Biochemist: A phenylalanine sits among the hydrophobic side chains of this site on our target, the bacterial DNA-binding protein HU.

The target sequence is: MNKSDLIVAMAEVGEISKAAAERILDCFLSKVTESLLRDESVTLSGFGTFSVTSRAGRKGRNPLTGESIDIPAKRVPKFKPGRELKNTISSSGAAASGSITSGTITGGAASGTITK

The starting minibinder, 66 residues long, is: SNSEEFRRRLERMADRLVSDIEEARKKGDKRRLDKLFIEGGALIIMLLFNGQYRPAKRLIRALAKI

This is the structural model for those sequences.
């Protein structure tokens, strides 16, 4: 499932336009990003926690010369899944491990009649 | 069962968020609306994955009004 698929699902379930669904999704992503840029964790009850963690700087090596190079410290986003999200995934996939791939009904409406 | 209780908990969370969103809109509390938007977006995704379309619809429509 990609962003486009999620927009379609939200529009259909919510009975709103795809443009409105896209705006909601984009706004959600933007607000999460803004919070992380301010070093604020985003704790979403039942879903998980978005946060920023620092990776320490370290020494690397130029593979061509063997010369030591500095790899600067950087900030990286982290997501820690919450208990409710883990339960949701566990429950929905109980009948088939690898249930994400159970989209074996991949041959959906392949009758796209694009004559041109 | 634990699965049924979990689904009810998600629905209760959705109903609470819908109510909170409506309240924050009436007050013009933009900072709270931002937080509720984030929580709502995440919960919508969980509800859709779990097939709980009725509470998802209510929450999607509440966010659409912001």
């Amino acid at each position: 499932m990609n962003k486009s698929d999620l927009i379609v699902a939200m529009a259909e379930v919510g009975e709103i336009s795809k443009a409105a669904a896209e705006r909601i999704l984009d706004c959600f992503l933007s607000k999460v990003t803004e919070s992380l840029l301010r070093d604020e964790s985003v704790t979403l009850s039942g879903f998980g926690t978005f946060s920023v963690t620092s990776r320490a700087g370290r020494k690397g090596r130029n593979p061509l010369t063997g010369e030591s190079i500095d790899i600067p410290a950087k900030r990286v986003p982290k997501f820690k899944p919450g208990r409710e999200l883990k339960n949701t995934i566990s429950s929905s996939g109980a009948a088939a491990s690898g249930s994400i791939t159970s989209g074996t009904i991949t041959g959906g409406a392949a009758s796209g009649t694009i004559t041109k | 069962s634990n699965s049924e209780e979990f689904r009810r908990r998600l629905e209760r969370m959705a109903d609470r968020l819908v109510s909170d969103i409506e309240e924050a809109r009436k007050k013009g509390d933009k900072r709270r609306l931002d937080k509720l938007f984030i929580e709502g977006g995440a919960l919508i995704i969980m509800l859709l994955f779990n097939g709980q379309y009725r509470p998802a619809k209510r929450l999607i429509r509440a966010l659409a009004k912001i």

How do they meet?

Structural biologist: Every structure and outcome here reflects a computational prediction, and none is a laboratory measurement. The binder's second helix lies against that phenylalanine, target Phe28, and nearby Leu44 and Phe47. Its first helix reaches target Glu84, and its third covers target Val13 through Ile16. Each candidate is made from and compared with the incumbent, the best design so far.

Biochemist: The first candidate changes binder Asp34 to Leu, Ile38 to Phe and Leu63 to Pro. What happens?

Structural biologist: Asp34 forms a salt bridge with target Lys31, Ile38 touches target Lys31 and Val32, and Leu63 meets target Ile24. The combination is predicted to be severely damaging, and no reliable binding arrangement emerges. Proline may disrupt the third helix, although the lost charge or bulky ring could also contribute.

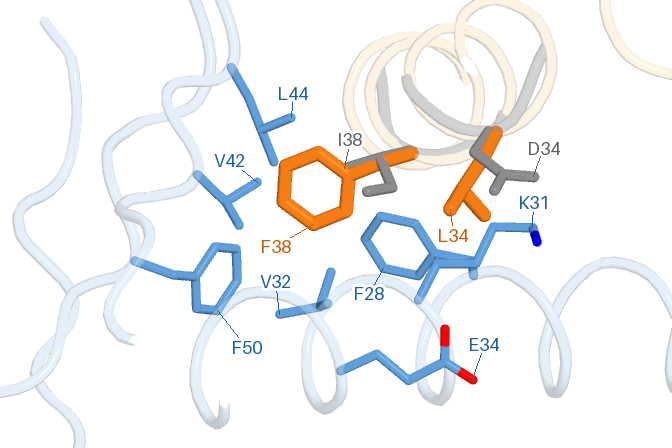
Ile38 to Phe and Asp34 to Leu are overlaid on the earlier pose near target Phe28, Lys31 and Val32, with old side chains gray, new ones orange and target residues blue. Here and below, any dashes link polar atoms that lie close in one sampled model; the discussion ignores those that don't recur across predictions.

Biochemist: What about Leu10 to Arg, Met13 to Arg and Phe49 to Met?

Structural biologist: Leu10 has no stable partner, Met13 touches target Ser45, and Phe49 touches target Met1. This set is computed to be favorable and becomes the incumbent. Both arginines form salt bridges with target Glu84, replacing one from binder Arg9, while Met49 settles against target Leu85. Better charge pairing is a plausible reason, but the methionine may share the credit.

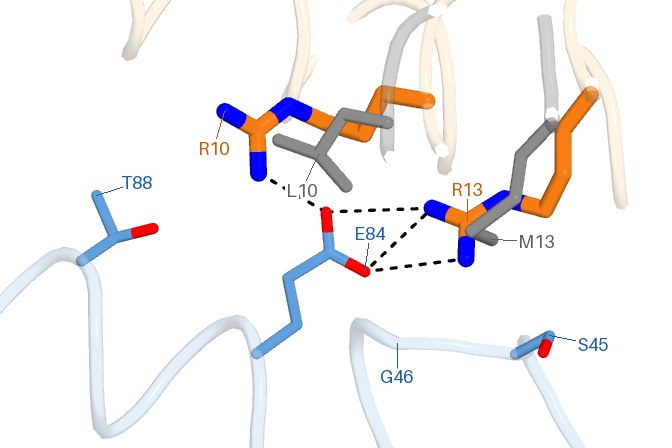
Met13 to Arg and Leu10 to Arg appear with target Ser45, Glu84 and Thr88.

Biochemist: How do Arg10 to His, Asp34 to Tyr and Arg61 to Leu fare?

Structural biologist: Arg10 pairs with target Glu84, Asp34 pairs with target Lys31, and Arg61 hydrogen-bonds to the target backbone at Gly14 and Glu15. Replacing them is computed to be strongly unfavorable. The binder cannot be placed with confidence, perhaps because all three helices lose a polar anchor together.

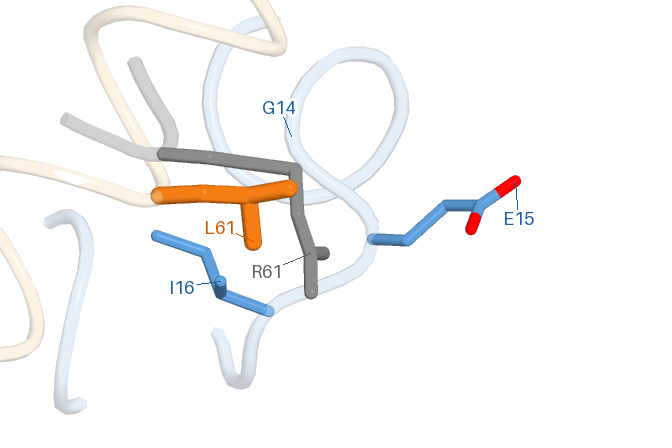
Arg61 to Leu is shown beside target Gly14, Glu15 and Ile16.

Biochemist: And Arg10 to Leu, Arg13 to Ala and Tyr53 to Lys?

Structural biologist: The arginines engage target Glu84, and Tyr53 rests on target Val13. This candidate is predicted to be damaging. Lys53 still reaches Val13, but Leu10 and Ala13 make no lasting contact. Binder Arg9 recovers its bridge to Glu84, which apparently does not compensate.

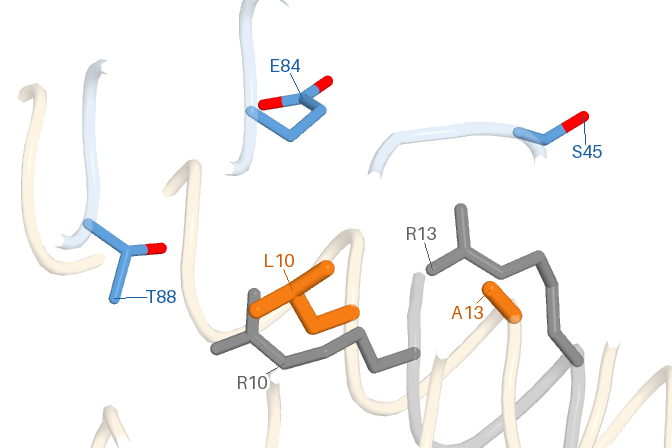
Arg13 to Ala and Arg10 to Leu are drawn with target Ser45, Glu84 and Thr88.

Biochemist: What follows from Glu39 to Gln, Gly41 to Val and Leu43 to Thr?

Structural biologist: On the second helix, Glu39 only grazes target Leu44, Gly41 hardly reaches target Phe28, and Leu43 has no consistent partner. The mutations are predicted to be advantageous, and all are carried forward. Gln39 lies against target Leu44 and Ser45, hydrogen-bonding to the latter's backbone, while Val41 packs against Phe28. Thr43 stays unengaged. Valine probably fills space that glycine leaves empty, though its effect cannot be separated from the others.

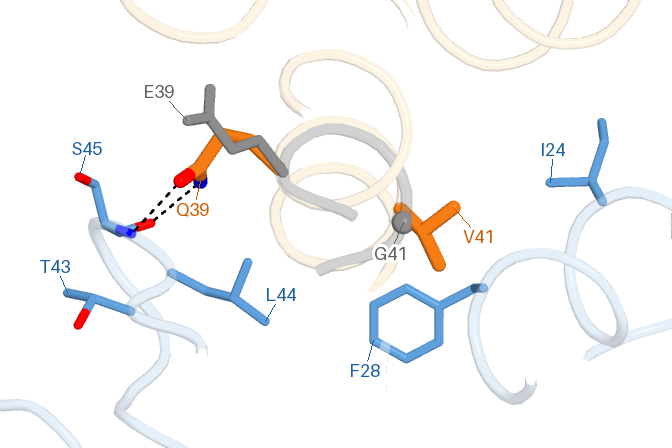
Glu39 to Gln and Gly41 to Val appear near target Phe28, Leu44 and Ser45.

Biochemist: Consider Arg13 to Leu, Asp34 to Trp and Val41 to Leu.

Structural biologist: Arg13 and Asp34 bridge to target Glu84 and Lys31, respectively, and Val41 touches target Phe28. The result is computed to be unfavorable. Leu41 extends to target Met10 and Leu25, and Trp34 leans on Lys31, but both salt bridges disappear. The added hydrophobic contact seems insufficient to repay that loss.

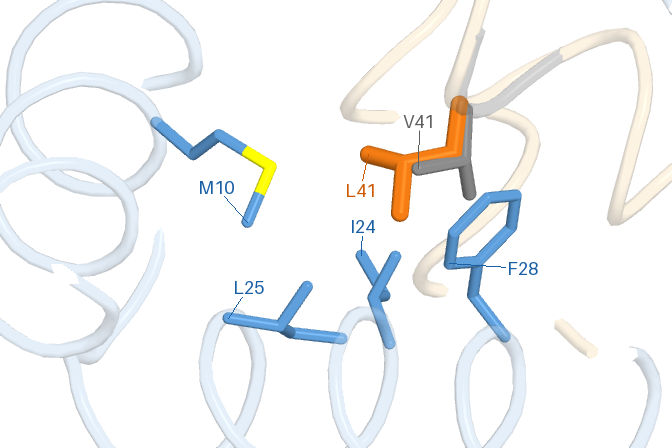
Val41 to Leu is shown among target Met10, Ile24, Leu25 and Phe28.

Biochemist: What if Arg13 to Leu comes with Leu48 to Val and Asn50 to Ser?

Structural biologist: Arg13 meets target Ser45 and Glu84, Leu48 touches target Val13, and Asn50 hydrogen-bonds to target Thr88. Together the changes are predicted to be highly damaging. Val48 keeps its partner, but Leu13 loses the salt bridge and Ser50 disengages, possibly being too short. Binder Ser3 also loses its hydrogen bonds, suggesting a wider loosening along this target helix.

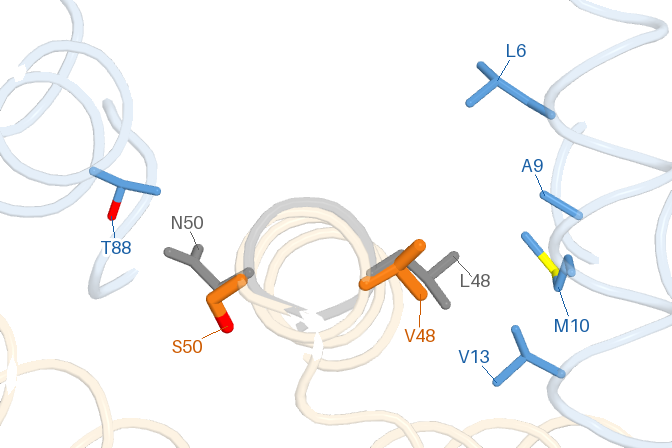
Leu48 to Val and Asn50 to Ser are drawn with target Met10, Val13 and Thr88.

Biochemist: How about Phe6 to Pro, Arg10 to His and Gln39 to His?

Structural biologist: Phe6 lies against target Glu84 and Asn87, Arg10 pairs with that glutamate, and Gln39 bonds to the backbone of target Ser45. This candidate is computed to be markedly unfavorable. Pro6 loses contact, His10 touches Glu84 without a salt bridge, and His39 bonds to the backbone of target Thr43 instead. Proline may distort the first helix just as the mostly neutral histidine removes a charge there.

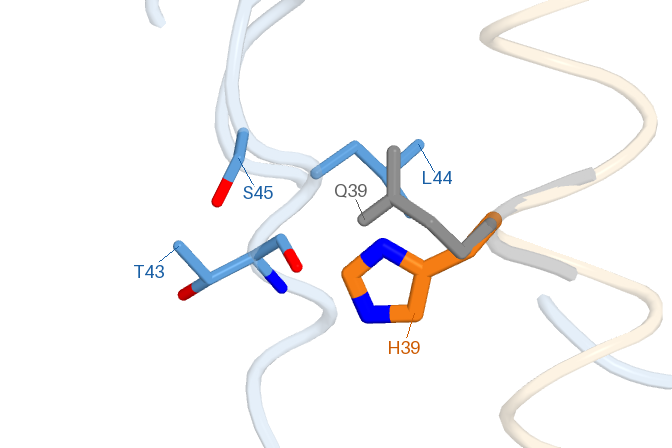
Gln39 to His appears beside target Thr43, Leu44 and Ser45.

Biochemist: What does Ile38 to Met do alone?

Structural biologist: Ile38 contacts target Phe28, Lys31 and Leu44. The mutation is computed to be favorable, so Met38 joins the incumbent. It keeps Phe28 and Lys31 but gives up Leu44, so the contacts do not explain the gain. A flexible side chain without isoleucine's branch may simply fit the helix and this surface more comfortably.

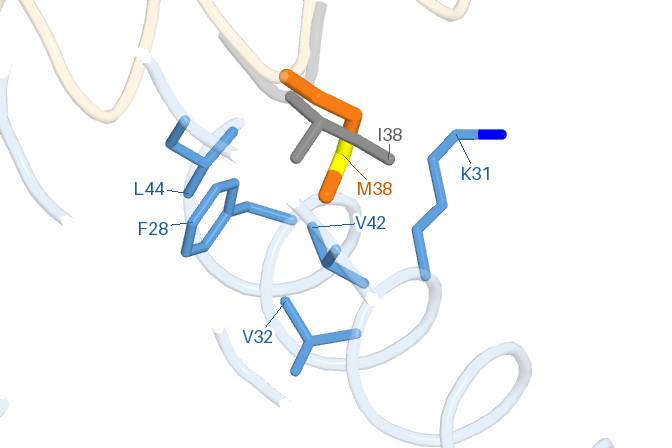
Ile38 to Met is shown with target Phe28, Lys31 and Leu44.

Biochemist: And Ser3 to Thr?

Structural biologist: Ser3, near the start of the first helix, hydrogen-bonds to target Ser91. The swap is predicted to be tolerated, with essentially no change, and the incumbent keeps serine. Threonine makes the same bond, presumably because it retains the hydroxyl.

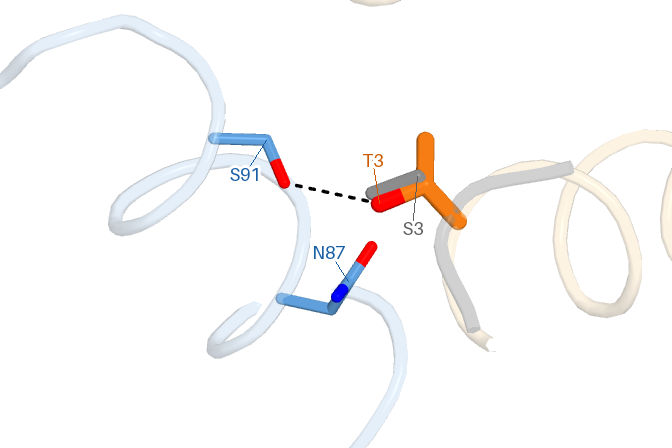
Ser3 to Thr is drawn near target Asn87 and Ser91.

Biochemist: Take Arg13 to Thr, Ile44 to Val and Met46 to Asn.

Structural biologist: Arg13 bridges to target Glu84, Ile44 brushes target Met10, and Met46 nestles against target Phe47, Glu84 and Leu85. These substitutions are predicted to be damaging. Thr13 and Val44 hold no steady contacts, while Asn46 bonds to the backbone of target Gly46. That bond probably cannot replace both hydrophobic packing and a salt bridge.

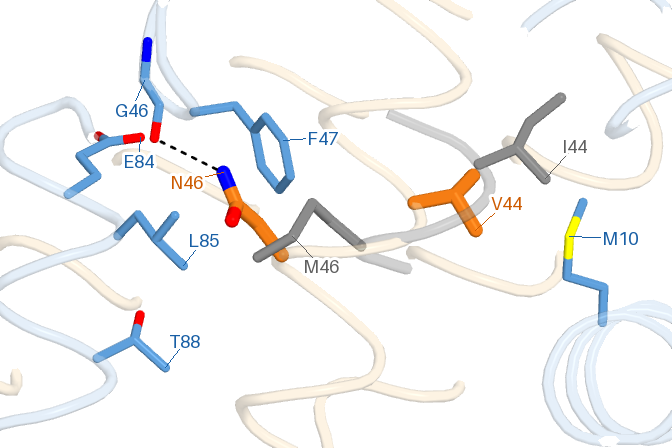
Met46 to Asn and Ile44 to Val appear with target Met10, Gly46, Phe47 and Leu85.

Biochemist: What comes of Phe6 to Ile?

Structural biologist: The ring rests on target Glu84 and Asn87. Its replacement is computed to be about neutral, and Phe6 stays. Isoleucine touches the same residues while some contacts elsewhere rearrange, so aromatic character appears unnecessary here.

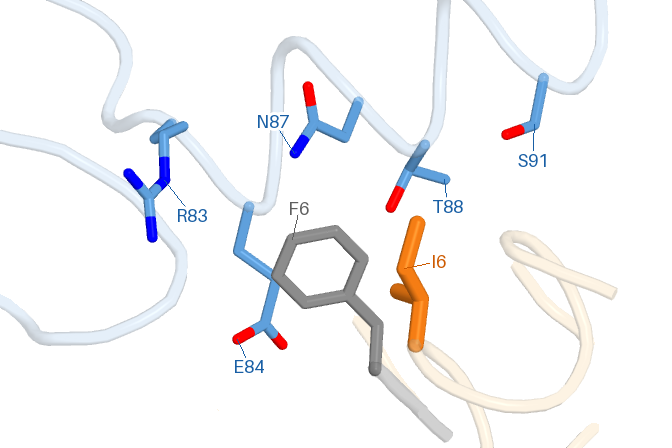
Phe6 to Ile is shown beside target Glu84, Asn87 and Thr88.

Biochemist: Suppose Arg10 to Leu and Arg13 to Ala accompany Met38 to Ile.

Structural biologist: Both arginines pair with target Glu84, and Met38 touches target Phe28 and Lys31. The combination is computed to be very unfavorable. Positions 10 and 13 disengage, and binder Asn50 loses its bond to target Thr88, although Ile38 regains target Leu44. The cost likely combines the missing arginines with reversal of the methionine's benefit.

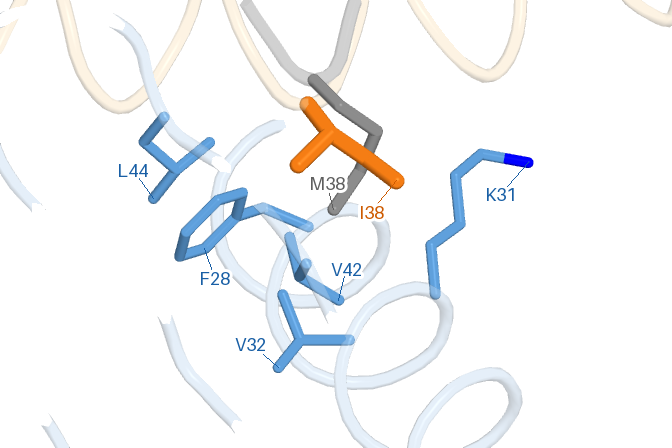
Met38 to Ile is drawn among target Phe28, Lys31 and Leu44.

Biochemist: What about Ile44 to Thr, Leu48 to Pro and Leu63 to Gln?

Structural biologist: Ile44 skims target Met10, while the leucines cover target Val13 and Ile24. This set is predicted to be severely damaging. Thr44 has no stable partner, Pro48 and Gln63 scarcely reach theirs, and binder Ile45 and Met49 lose target Leu6 and Leu85. Proline may deform the second helix, and polar glutamine is probably a poor match for Ile24.

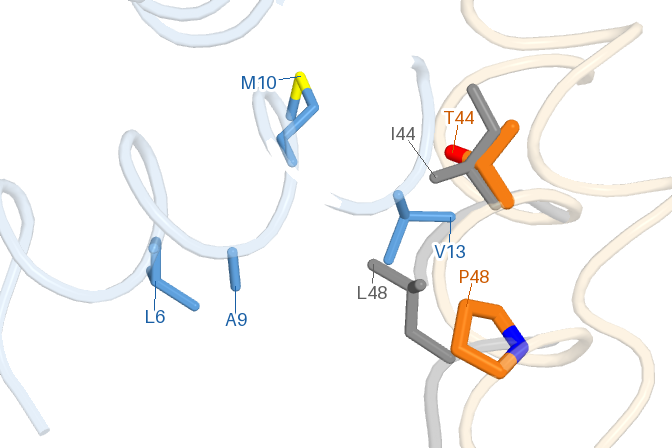
Leu48 to Pro and Ile44 to Thr appear near target Leu6, Met10 and Val13.

Biochemist: How do Phe37 to Ile, Tyr53 to Glu and Ala64 to Met compare?

Structural biologist: Phe37 spans target Ile24, Cys27, Phe28 and Lys31, Tyr53 touches target Val13, and Ala64 meets target Ile16. The candidate is predicted to be tolerated, roughly level with the incumbent, which remains. Ile37 keeps only Cys27, and Glu53 still touches Val13. Met64 adds target Ala20 and binder Met38 gains target Val32 and Val42, perhaps offsetting the lost ring.

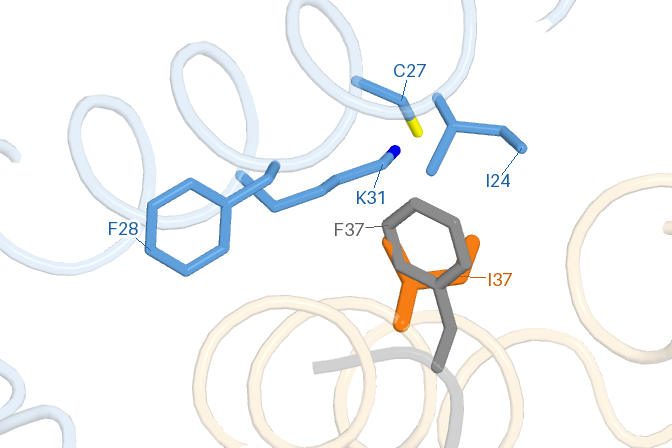
Phe37 to Ile is shown with target Ile24, Cys27, Phe28 and Lys31.

Biochemist: And Arg13 to Met, Met46 to Glu and Ala56 to Arg?

Structural biologist: Arg13 pairs with target Glu84, Met46 contacts target Phe47, Glu84 and Leu85, and Ala56 lightly touches target Val13. The mutations are computed to be strongly unfavorable, leaving no trustworthy model of the complex. One possible cause is a negative charge placed against hydrophobic residues and Glu84, just as a nearby positive charge disappears.

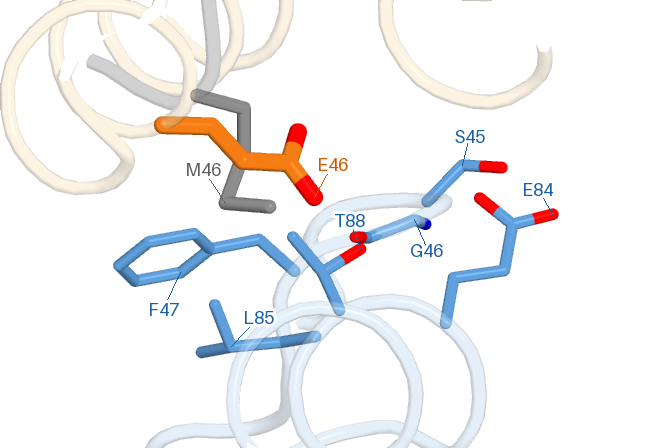
Met46 to Glu is drawn beside target Phe47, Glu84 and Leu85.

Biochemist: What happens with Ser3 to Leu, Phe6 to Gln and Ala64 to Tyr?

Structural biologist: Ser3 bonds to target Ser91, Phe6 lies on target Glu84 and Asn87, and Ala64 touches target Ile16. This candidate is predicted to be damaging. Leu3 and Gln6 make only glancing contact. Tyr64 adds target Ala20, but binder Leu63 loses target Ile24. The first helix may loosen while the large ring nudges the third.

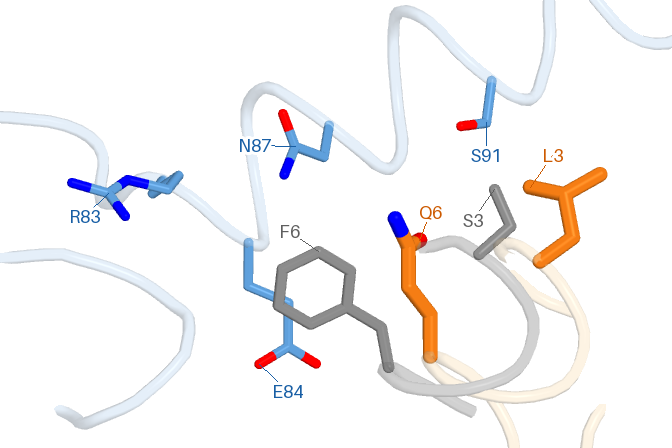
Phe6 to Gln and Ser3 to Leu appear with target Glu84, Asn87 and Ser91.

Biochemist: Which design is best overall?

Structural biologist: The incumbent carrying Leu10 to Arg, Met13 to Arg, Ile38 to Met, Glu39 to Gln, Gly41 to Val, Leu43 to Thr and Phe49 to Met. It is computed to be far more favorable than the start, with a confidently predicted interface.

Its sequence is: SNSEEFRRRRERRADRLVSDIEEARKKGDKRRLDKLFMQGVATIIMLLMNGQYRPAKRLIRALAKI

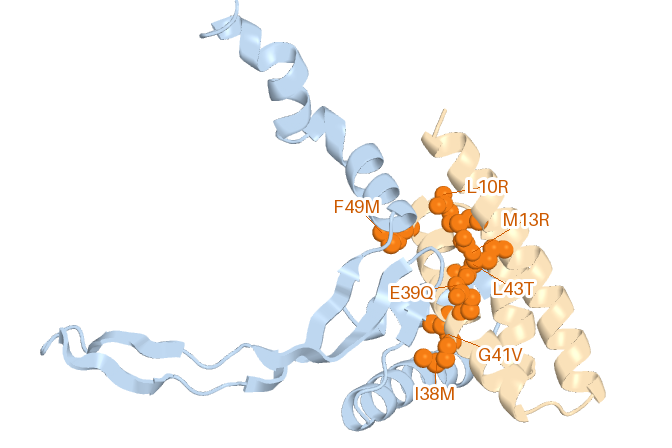
The final complex shows the target in pale blue and the binder in pale orange, with side chains that differ from the start as orange spheres.

Biochemist: So what does this target want from a binder?

Structural biologist: The predictions favor a hydrophobic center with polar anchors around it. Binder Met38 and Val41 cover target Phe28, binder Met46 and Met49 meet the patch formed by target Phe47 and Leu85, and binder Leu48 and Leu63 cover target Val13 and Ile24. Around them, arginines at binder positions 10 and 13 pair with target Glu84, and binder Asp34 pairs with target Lys31. Binder Gln39 and Arg61 hydrogen-bond to the backbone of target loops, and binder Asn50 to target Thr88. Only the benefit of Met38 is isolated, so the other preferences are inferred from grouped mutations.

The predictions leave room for threonine at binder position 3, isoleucine at 6, and a joint change at 37, 53 and 64. They disfavor candidates that put proline in the helices, polar residues at 46 or 63, or uncharged side chains in place of the arginines facing target Glu84.